An antibody Fv against a DUF4325 domain

The target was a DUF4325 domain-containing protein from Candidatus Peregrinibacteria, possibly just one domain of it. Its site comprised a helix, the loop that follows, and the start of a neighbouring helix. Every structure and binding outcome here was computed, and none was measured.

Target sequence: MILLMRNFGEKLDSRPAGREAWLAMQPRLREISPEEKMTLDFDGVLLLTPSFADEFVTRLLTEYPQRVILKSTNRNVTVQKTLEFLRETWERKPDMQ

Starting Fv: VH: QVQLQQSDAELVKPGASVKISCKASGYIFTEHNMHWAKQKPEQGLEWIGYIDPSDGKTKYNEKFKGKATLTADKSSSTAYMQLNSLTSEDSAVYFCKRGALDHWGQGTTLTVSS VL: DIQMTQSPASLSVSVGETVTITCRASENIDFLRAWYQQKQGKSPQLLVYADGLLRDGVPSRFSGSGSGTQYSLKINSLQSEDFGSYYCQHSDKDGSTFGGGTRLEIK

Predicted structure:
């Protein structure tokens, strides 16, 4: 499954927005097969705050261990800084492309 | 469950060297940088540097270049800091810390005394 | 190198009061910041980081805020266990800097 994060907006910049994105994904997540990996593509995202990422990315990594790939993480410097900073809080390093 | 166990307190003479260890458990050692910090009594915390245990690459605070040398042993999940040419100014508590944010070692007290 | 200037250096306050500790960075440090509490003889403990995220188990009376170069830690309704030292920190792949610390003492 590939998810274009910009579908939630070009600025992913609050915990409430992260919560809304999380809830919007639940129908698709309930249907994902046990072996299927999820790719989060950050292409076109202009801003990612730690609060958004914690509500969505951290939560996805926690609930779907070793099944999450982060893609296009170095296209925007603010996205890269946020993900690298939060990476220090994650139990396992995700595949980051 | 992340734990960083540092070596015991050291009492050493000026001009000597010391090697402080930090044994990591409860996580994958090579997936996080290991940082070191210095704290003197009545003074704040100073960042010394970090090592990436996966490849041995280091970054140092300029103040500590030549004073501190950071190494890591993947097979024992242990990071090390060697301090050279010790003076009384090196007397402090030294901490290891996993990554930029959380999980500190208990601290190692170094006393440099004639 | 980024410098972090923390104020005040010490505070004497009573249980139940609200406290604000401020850190000023020499340049914009974005969300790459944290606040630590340190009890005497213990290691620092993470409280608040980034844009106001709380470490698990930290009470909601602690909050972090700030923009540009000025960042604050606020403690609402101070409890007896909150006395100790507090440090701000900036950290990125190029290095780290701590603020000078704030000693929070019971009045």
């Amino acid at each position: 499954m590939i998810l274009l994060m910009r579908n939630f907006g070009e600025k992913l910049d609050s915990r409430p927005a992260g919560r809304e994105a999380w809830l919007a994904m639940q129908p698709r997540l309930r249907e994902i097969s046990p072996e299927e990996k999820m790719t989060l593509d950050f292409d076109g995202v202009l801003l990612l705050t730690p609060s958004f990422a914690d509500e969505f990315v951290t939560r996805l990594l926690t609930e779907y261990p070793q099944r999450v790939i982060l893609k296009s993480t170095n296209r925007n410097v603010t996205v890269q800084k946020t993900l690298e900073f939060l990476r220090e809080t994650w139990e396992r390093k995700p595949d980051m492309q | 469950q992340v734990q960083l166990q540092q070596s015991d307190a050291e009492l050493v003479k000026p001009g000597a060297s010391v090697k402080i260890s930090c044994k990591a458990s409860g996580y994958i050692f090579t997936e996080h940088n290991m940082h070191w910090a210095k704290q003197k009594p009545e003074q704040g915390l100073e960042w010394i540097g970090y090592i990436d245990p996966s490849d041995g690459k280091t970054k140092y605070n300029e103040k500590f270049k030549g004073k501190a040398t950071l190494t890591a042993d993947k097979s024992s999940s242990t990071a090390y800091m060697q301090l050279n040419s010790l003076t009384s100014e090196d007397s402090a508590v030294y901490f290891c810390k996993r990554g930029a944010l959380d999980h500190w070692g208990q601290g190692t007290t170094l006393t440099v005394s004639s | 190198d980024i410098q972090m200037t923390q104020s005040p250096a010490s505070l004497s306050v009573s249980v139940g009061e609200t406290v604000t500790i401020t850190c000023r960075a020499s340049e914009n440090i974005d969300f790459l910041r944290a606040w630590y509490q340190q009890k005497q003889g213990k290691s620092p403990q993470l409280l608040v980081y980034a844009d106001g995220l709380l470490r698990d188990g930290v009470p909601s009376r602690f909050s972090g805020s700030g923009s540009g170069t000025q960042y604050s830690l606020k403690i609402n309704s101070l409890q007896s266990e909150d006395f100790g030292s507090y440090y701000c920190q900036h950290s990125d792949k190029d290095g780290s800097t701590f603020g000078g610390g704030t000693r929070l003492e019971i009045k």

Numbering runs sequentially along each chain, without an antibody numbering scheme. At the outset, heavy-chain CDR-H1 and CDR-H3 met the target between Phe85 and Lys93, while the light chain covered target Thr49 to Asp54 and the helix face bearing Lys81, Phe85 and Thr89. This Fv was the first baseline, the best design so far, against which each new one was compared.

The first design tried heavy-chain H32Y/S54E, and predicted binding dropped sharply. His32, in CDR-H1, had hydrogen-bonded to target Arg87 and rested against Glu88, whereas Ser54, in CDR-H2, had no persistent contact. The variant could not be placed reliably, so there were no new contacts to explain the loss.

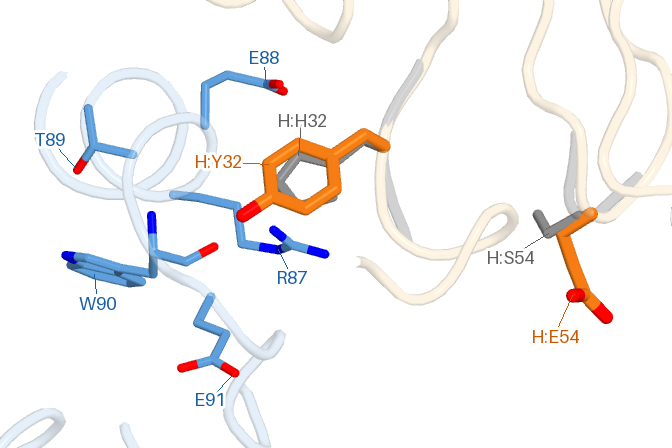
Heavy-chain H32Y/S54E laid onto the earlier pose near target Arg87 to Glu91, with old side chains gray, new ones orange and target residues blue. Here and below, any dashes link polar atoms that lie close in one sampled model; only those that persist from model to model count as bonds in the text.

For heavy-chain E31D with light-chain L32Q, the result was improved predicted binding. The shorter Asp31 kept the salt bridge to target Arg92 and the contacts with Lys93, but let go of Arg87. In CDR-L1, Gln32 stayed against target Phe85 and left Lys81, while neighbouring light-chain Phe31 traded target Thr49 for Lys81, Thr82 and Phe85. Better seating of that ring may explain the gain, though neither replacement was isolated. This became the baseline.

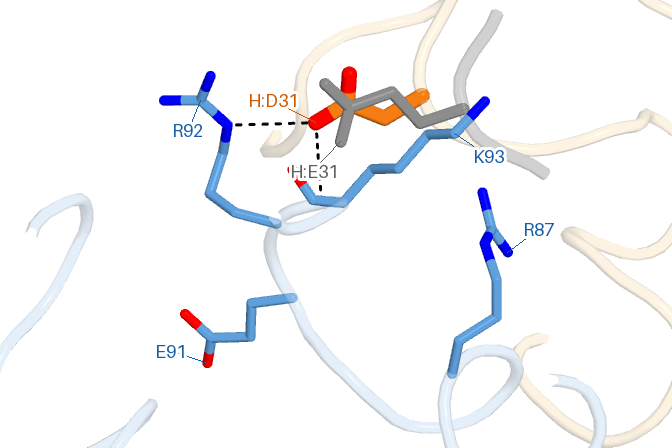
Heavy-chain E31D beside target Arg87, Glu91, Arg92 and Lys93.

With heavy-chain H32Y/D52N and light-chain R33Y, predicted affinity rose. In the baseline, His32 bonded to the backbone of target Trp90. Tyr32 bonded to the backbone of Arg87, Trp90 and Lys93 and lay against Arg92 and Lys93, although heavy-chain Asp31 lost its salt bridge. Heavy-chain position 52 remained out of contact, and light-chain position 33 still only grazed target Phe85. Tyrosine's reach into the loop was a plausible cause, but H32Y had also been in the first design, so its company evidently mattered. All three replacements were carried forward.

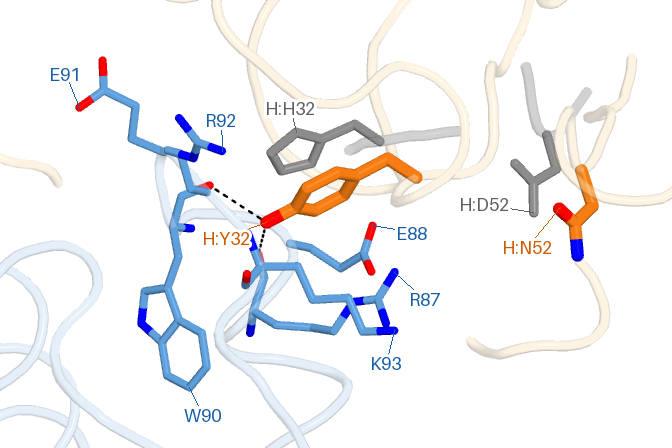
Heavy-chain H32Y/D52N, shown with target Arg87, Glu88 and Trp90 to Lys93.

Adding heavy-chain Y32F and light-chain Q32L to the baseline greatly loosened its modelled grip. Phe32 rested against target Arg87 and Glu88 with none of the tyrosine's hydrogen bonds, and heavy-chain Arg98 lost its bonds to the backbone of target Trp90 and Glu91. Light-chain Leu32 regained target Lys81 alongside Phe85. The missing hydroxyl was the natural suspect, since a bare ring cannot satisfy exposed backbone groups, but the leucine may have contributed.

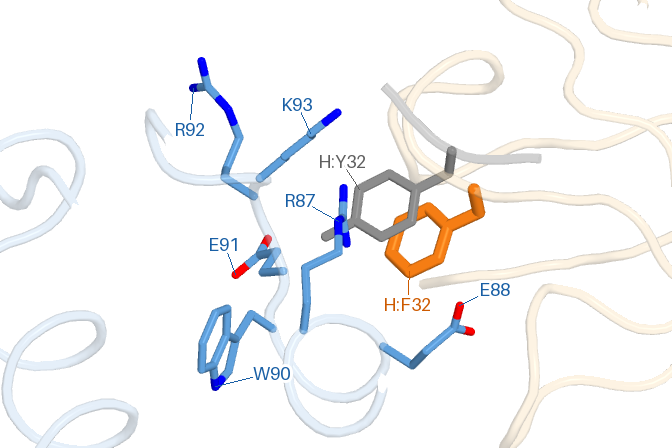
Heavy-chain Y32F near target Arg87, Glu88 and Trp90 to Lys93.

Next came heavy-chain D102L with light-chain Q32M/Y33F, and computed binding fell steeply. In CDR-H3, Leu102 leaned on target Thr89 where the aspartate had brushed Glu88. Light-chain Phe33 grazed target Phe85 as the tyrosine had. Met32 added target Lys81 to its Phe85 contact, and light-chain Phe31 lost Lys81 and Thr82. The methionine may have competed with that ring for the helix surface.

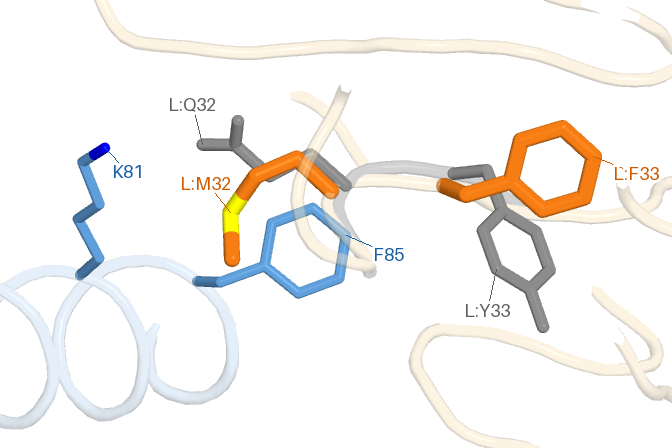
Light-chain Q32M/Y33F beside target Lys81 and Phe85.

The verdict on heavy-chain D55N with light-chain Q32E/D51E was essentially unchanged predicted binding, and the baseline stayed. Glu32 lay against target Phe85 as glutamine had. In CDR-L2, Glu51 preserved the aspartate's contact with target Pro50 and its hydrogen bonds to the side chain and backbone of Ser51, suggesting that either carboxylate could serve. Heavy-chain position 55 touched the target in neither form.

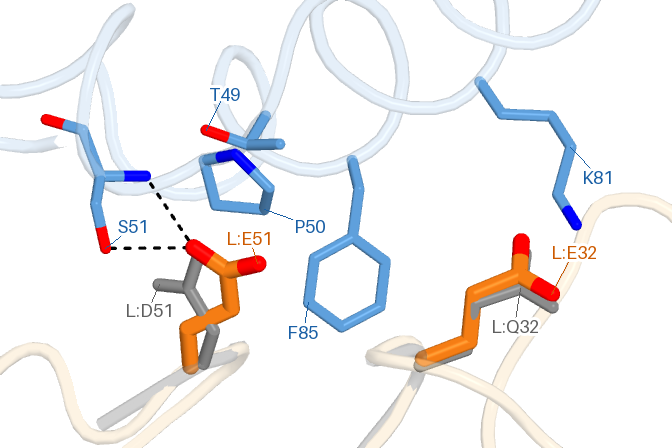
Light-chain D51E/Q32E with target Thr49, Pro50, Ser51, Lys81 and Phe85.

As a result of heavy-chain Y32R and light-chain F31Y, much predicted affinity was lost. Arg32 found the backbone of target Glu88 and Trp90 but brought its positive charge close to Arg87, and heavy-chain Arg98 again lost target Trp90 and Glu91. Light-chain Tyr31 kept only Pro50 of the phenylalanine's target contacts. Charge repulsion and a poorly accommodated hydroxyl were both credible causes.

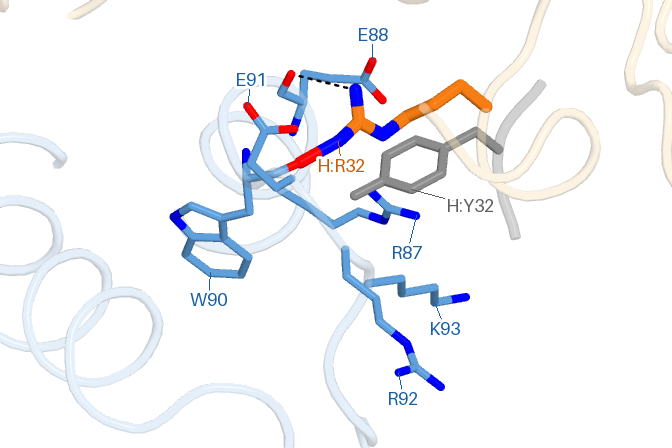
Heavy-chain Y32R near target Arg87, Glu88 and Trp90 to Lys93.

Grafting heavy-chain Y32N/A100T onto the baseline weakened its predicted hold considerably. Asn32 only skimmed target Arg87 and Glu88, apparently too short to reach where tyrosine had. Thr100, in CDR-H3, retained alanine's backbone hydrogen bond to target Glu88 but not its snug contact there. Light-chain Arg55 also lost its bond to the backbone of target Thr89.

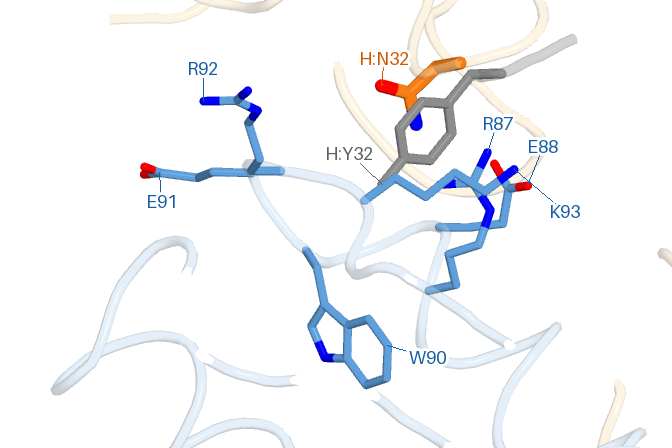
Heavy-chain Y32N near target Arg87, Glu88 and Trp90 to Lys93.

Another design tried heavy-chain D102S with light-chain D51Y/R55Y, and modelled binding dropped a long way. Asp102 had only brushed target Glu88, but Asp51 had hydrogen-bonded to target Ser51, and Arg55 to the backbone of Thr89. No trustworthy complex emerged, so it is only an inference that bulky rings suited these polar CDR-L2 positions poorly.

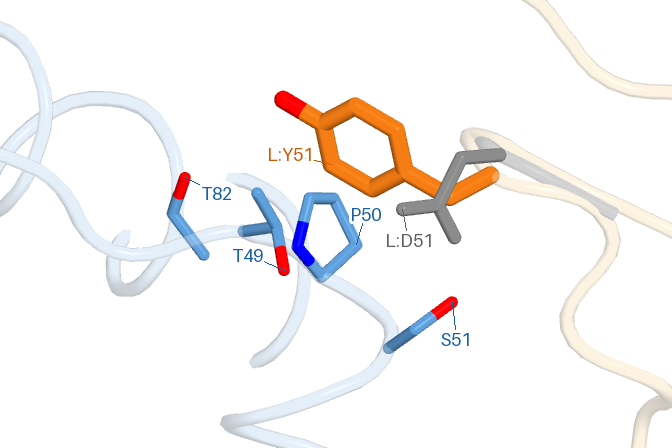
Light-chain D51Y laid onto the earlier pose near target Thr49, Pro50, Ser51 and Thr82.

Light-chain D30T/R55K came out with far poorer predicted binding. Thr30 gave up aspartate's glancing contact with target Lys81, and Lys55 reproduced neither arginine's packing against target Thr89 nor its bond to that backbone. Light-chain Phe31 also came away from target Lys81, Thr82 and Phe85. Keeping the positive charge was not enough in this pair, perhaps because lysine lacks arginine's reach and broad bonding group.

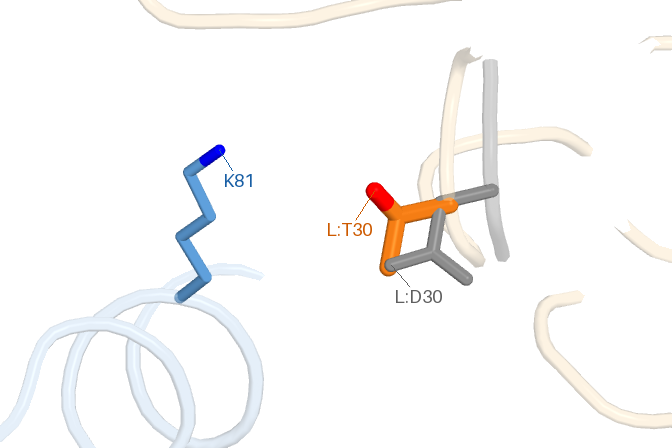
Light-chain D30T beside target Lys81.

With heavy-chain D102V and light-chain L54R, computed affinity was gained. Val102 settled against target Thr89, removing a carboxylate from beside Glu88, while position 54 in CDR-L2 remained out of contact. Some packing was lost, including heavy-chain Leu101 against target Thr89 and light-chain Tyr49 against Leu86. Relief of charge repulsion may have helped, but Leu102 had made the same exchange in a design that fared much worse, so the contacts did not settle the cause. Both replacements joined the baseline.

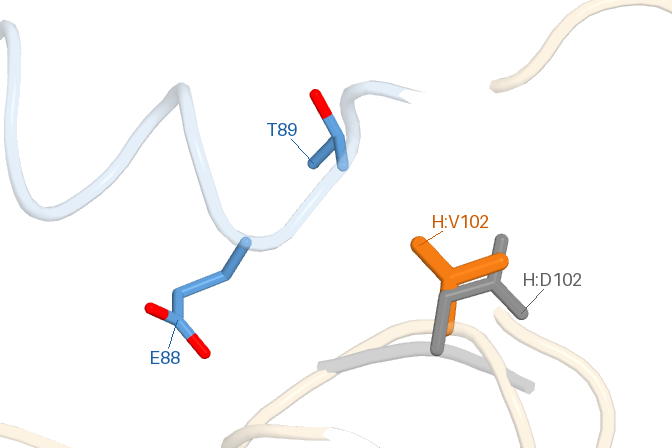
Heavy-chain D102V beside target Glu88 and Thr89.

Introducing heavy-chain G26W/R98N and light-chain F31L severely loosened the predicted grip. Gly26 had merely skirted target Arg92. Arg98, however, had bonded to the backbone of target Glu88, Trp90 and Glu91, and Phe31 had spanned Pro50, Lys81, Thr82 and Phe85. Smaller side chains probably could not do those jobs, though the variant had no dependable placement to inspect.

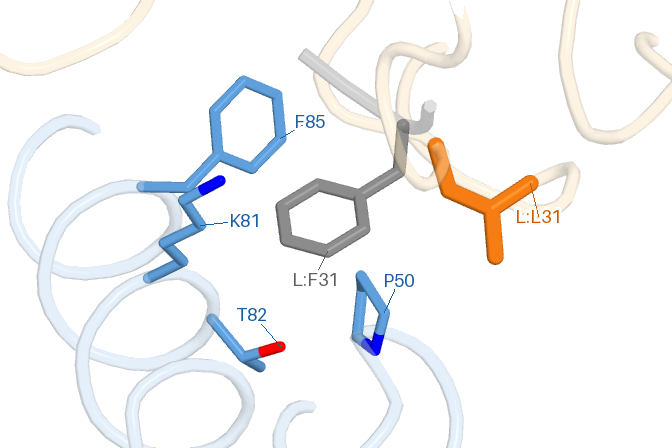
Light-chain F31L among target Pro50, Lys81, Thr82 and Phe85.

When heavy-chain I28T/K57N was tried, predicted binding held steady and the baseline was kept. Ile28 had touched target Arg92 at the outset, but by now neither position made a lasting contact, before or after replacement. Heavy-chain Tyr32 picked up target Arg92 and Arg98 lost its bond to Glu88, with little net effect.

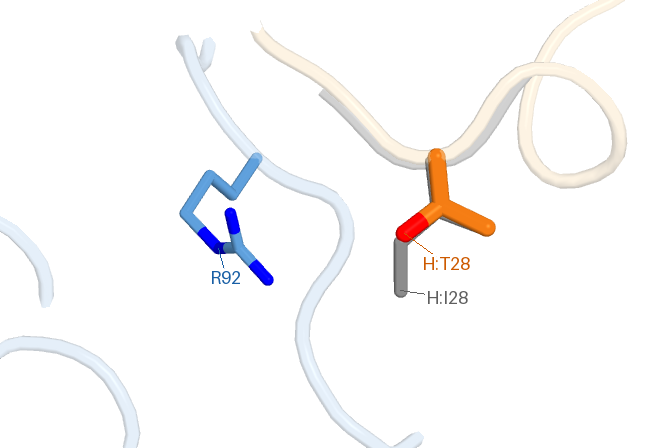
Heavy-chain I28T near target Arg92.

The outcome for heavy-chain K57N with light-chain D30G was predicted binding much as before, and neither was adopted. Old and new residues alike stood clear of the target, and heavy-chain Arg98 again released target Glu88. Tolerance of glycine at position 30 pointed tentatively to R55K in the earlier D30T/R55K loss, although the baseline had since changed.

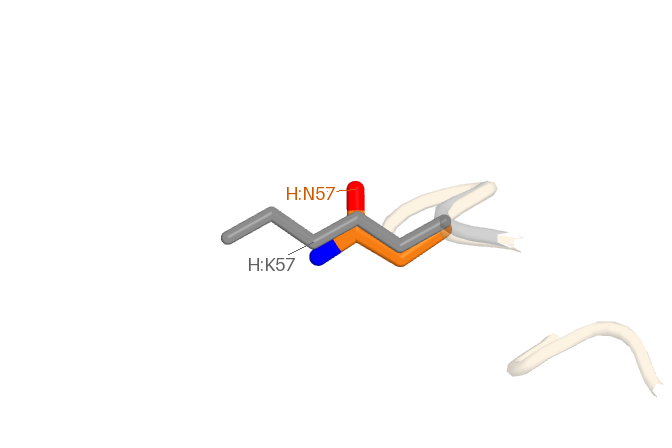
Heavy-chain K57N, with no target residue close enough to draw.

Heavy-chain L101I with light-chain L53W cost a great deal of predicted affinity. Ile101 kept target Phe85 but exchanged packing against Glu88 for a backbone hydrogen bond. Leu53 had covered target Pro50, Ser51 and Asp54; Trp53 left Ser51 and spread onto Phe85, Leu86 and Thr89. Heavy-chain Val102 shifted from target Thr89 to Glu88, Tyr32 lost Lys93 and Arg98 lost Glu91. The indole may have bought its extra surface by displacing the heavy chain.

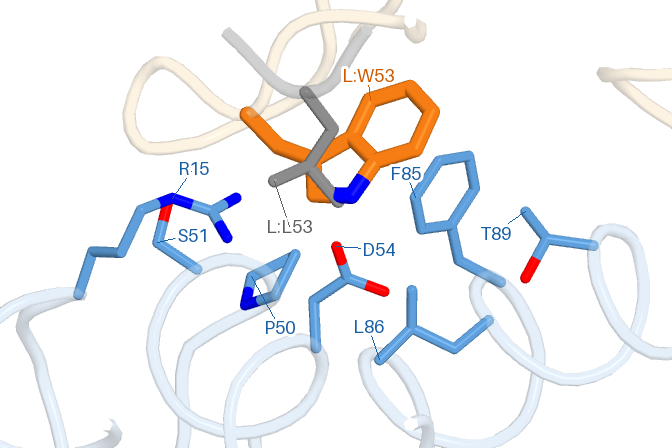
Light-chain L53W among target Arg15, Pro50, Ser51, Asp54, Phe85, Leu86 and Thr89.

Placing heavy-chain I28T/D55N on the baseline left its modelled grip about the same, and it was not retained. Neither position engaged the target in either form, which presumably explains why losing a hydrophobic side chain and a charge mattered so little.

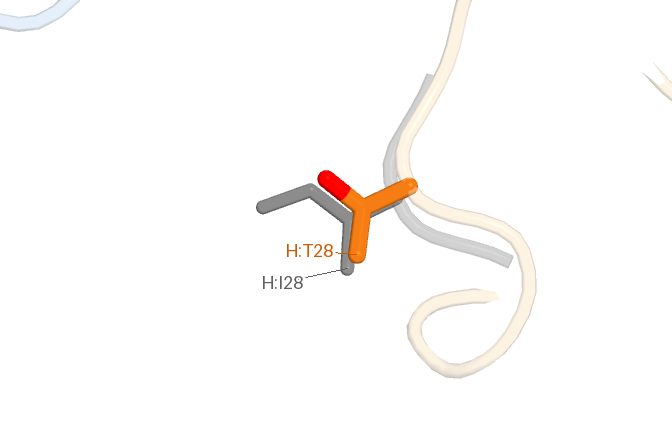
Heavy-chain I28T, with no target residue close enough to draw.

A further design tried heavy-chain S54E/K57N; computed binding stayed level, and the baseline stood. Both CDR-H2 positions remained clear of the target despite the shift toward negative charge. With S54E tolerated here and H32Y already in the baseline, the first design's loss seemed to reflect that pairing or its background.

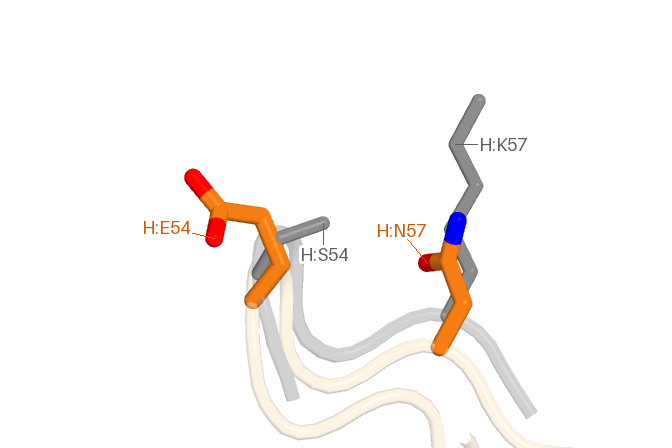
Heavy-chain S54E/K57N, with no target residue close enough to draw.

For light-chain D30G/D94N, predicted binding was largely unaffected, and neither replacement was kept. These CDR-L1 and CDR-L3 positions made no sustained contact before or after. Light-chain Asp51 gained a bond from its backbone to target Ser51, while heavy-chain Arg98 lost its bond to Glu88.

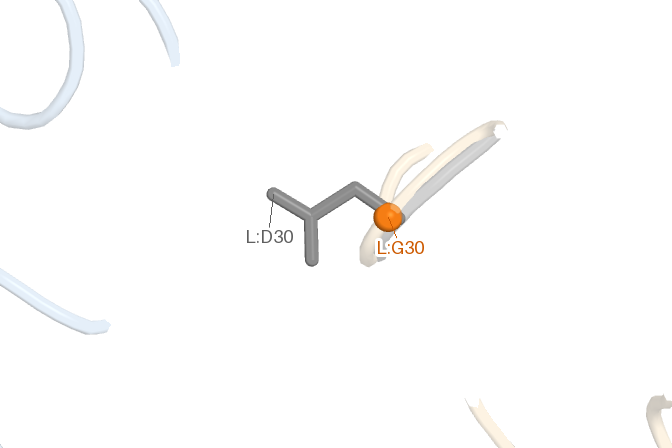
Light-chain D30G, with no target residue close enough to draw.

The best design overall therefore carried heavy-chain E31D/H32Y/D52N/D102V and light-chain L32Q/R33Y/L54R. It was predicted to bind far better than the starting Fv, with a confidently modelled interface.

Final Fv: VH: QVQLQQSDAELVKPGASVKISCKASGYIFTDYNMHWAKQKPEQGLEWIGYINPSDGKTKYNEKFKGKATLTADKSSSTAYMQLNSLTSEDSAVYFCKRGALVHWGQGTTLTVSS VL: DIQMTQSPASLSVSVGETVTITCRASENIDFQYAWYQQKQGKSPQLLVYADGLRRDGVPSRFSGSGSGTQYSLKINSLQSEDFGSYYCQHSDKDGSTFGGGTRLEIK

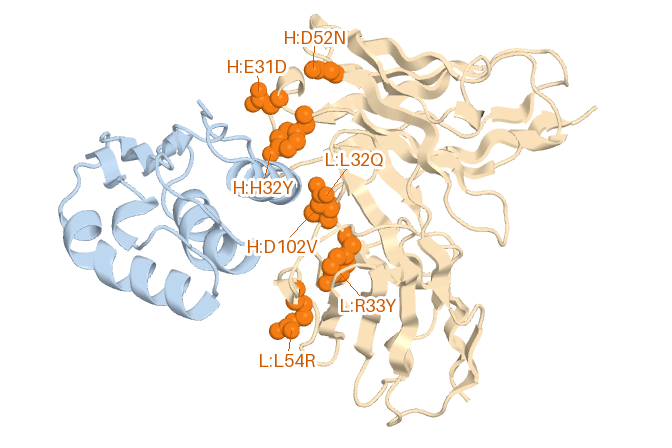
The whole final complex, with the target pale blue, the Fv pale orange and side chains that differ from the start as orange spheres.

At the target's helix end and loop, Arg87 to Lys93, the predictions favored long side chains able to bond to exposed backbone: tyrosine at heavy-chain 32 and arginine at 98. Beside them, heavy-chain Asp31 met target Lys93, Ala100 and Leu101 met Glu88, and Val102 met Thr89. Across target Pro50 and Phe85, they favored closely fitted hydrophobic residues, namely light-chain Phe31, Ala50 and Leu53 and heavy-chain Leu101. Light-chain 32 did best with glutamine or glutamate, and light-chain 51 with a carboxylate facing target Ser51. Light-chain Arg55 appeared worth keeping, although its Thr89 contact was absent from the final model.

The predictions disfavored designs with phenylalanine, asparagine or arginine at heavy-chain 32, a shortened heavy-chain 98, tyrosine or leucine at light-chain 31, or large rings at light-chain 51 and 53. Heavy-chain 28, 54, 55 and 57 and light-chain 30 and 94 accepted change on the later baselines without predicted benefit. Since replacements always came in groups, each of these preferences remains an inference.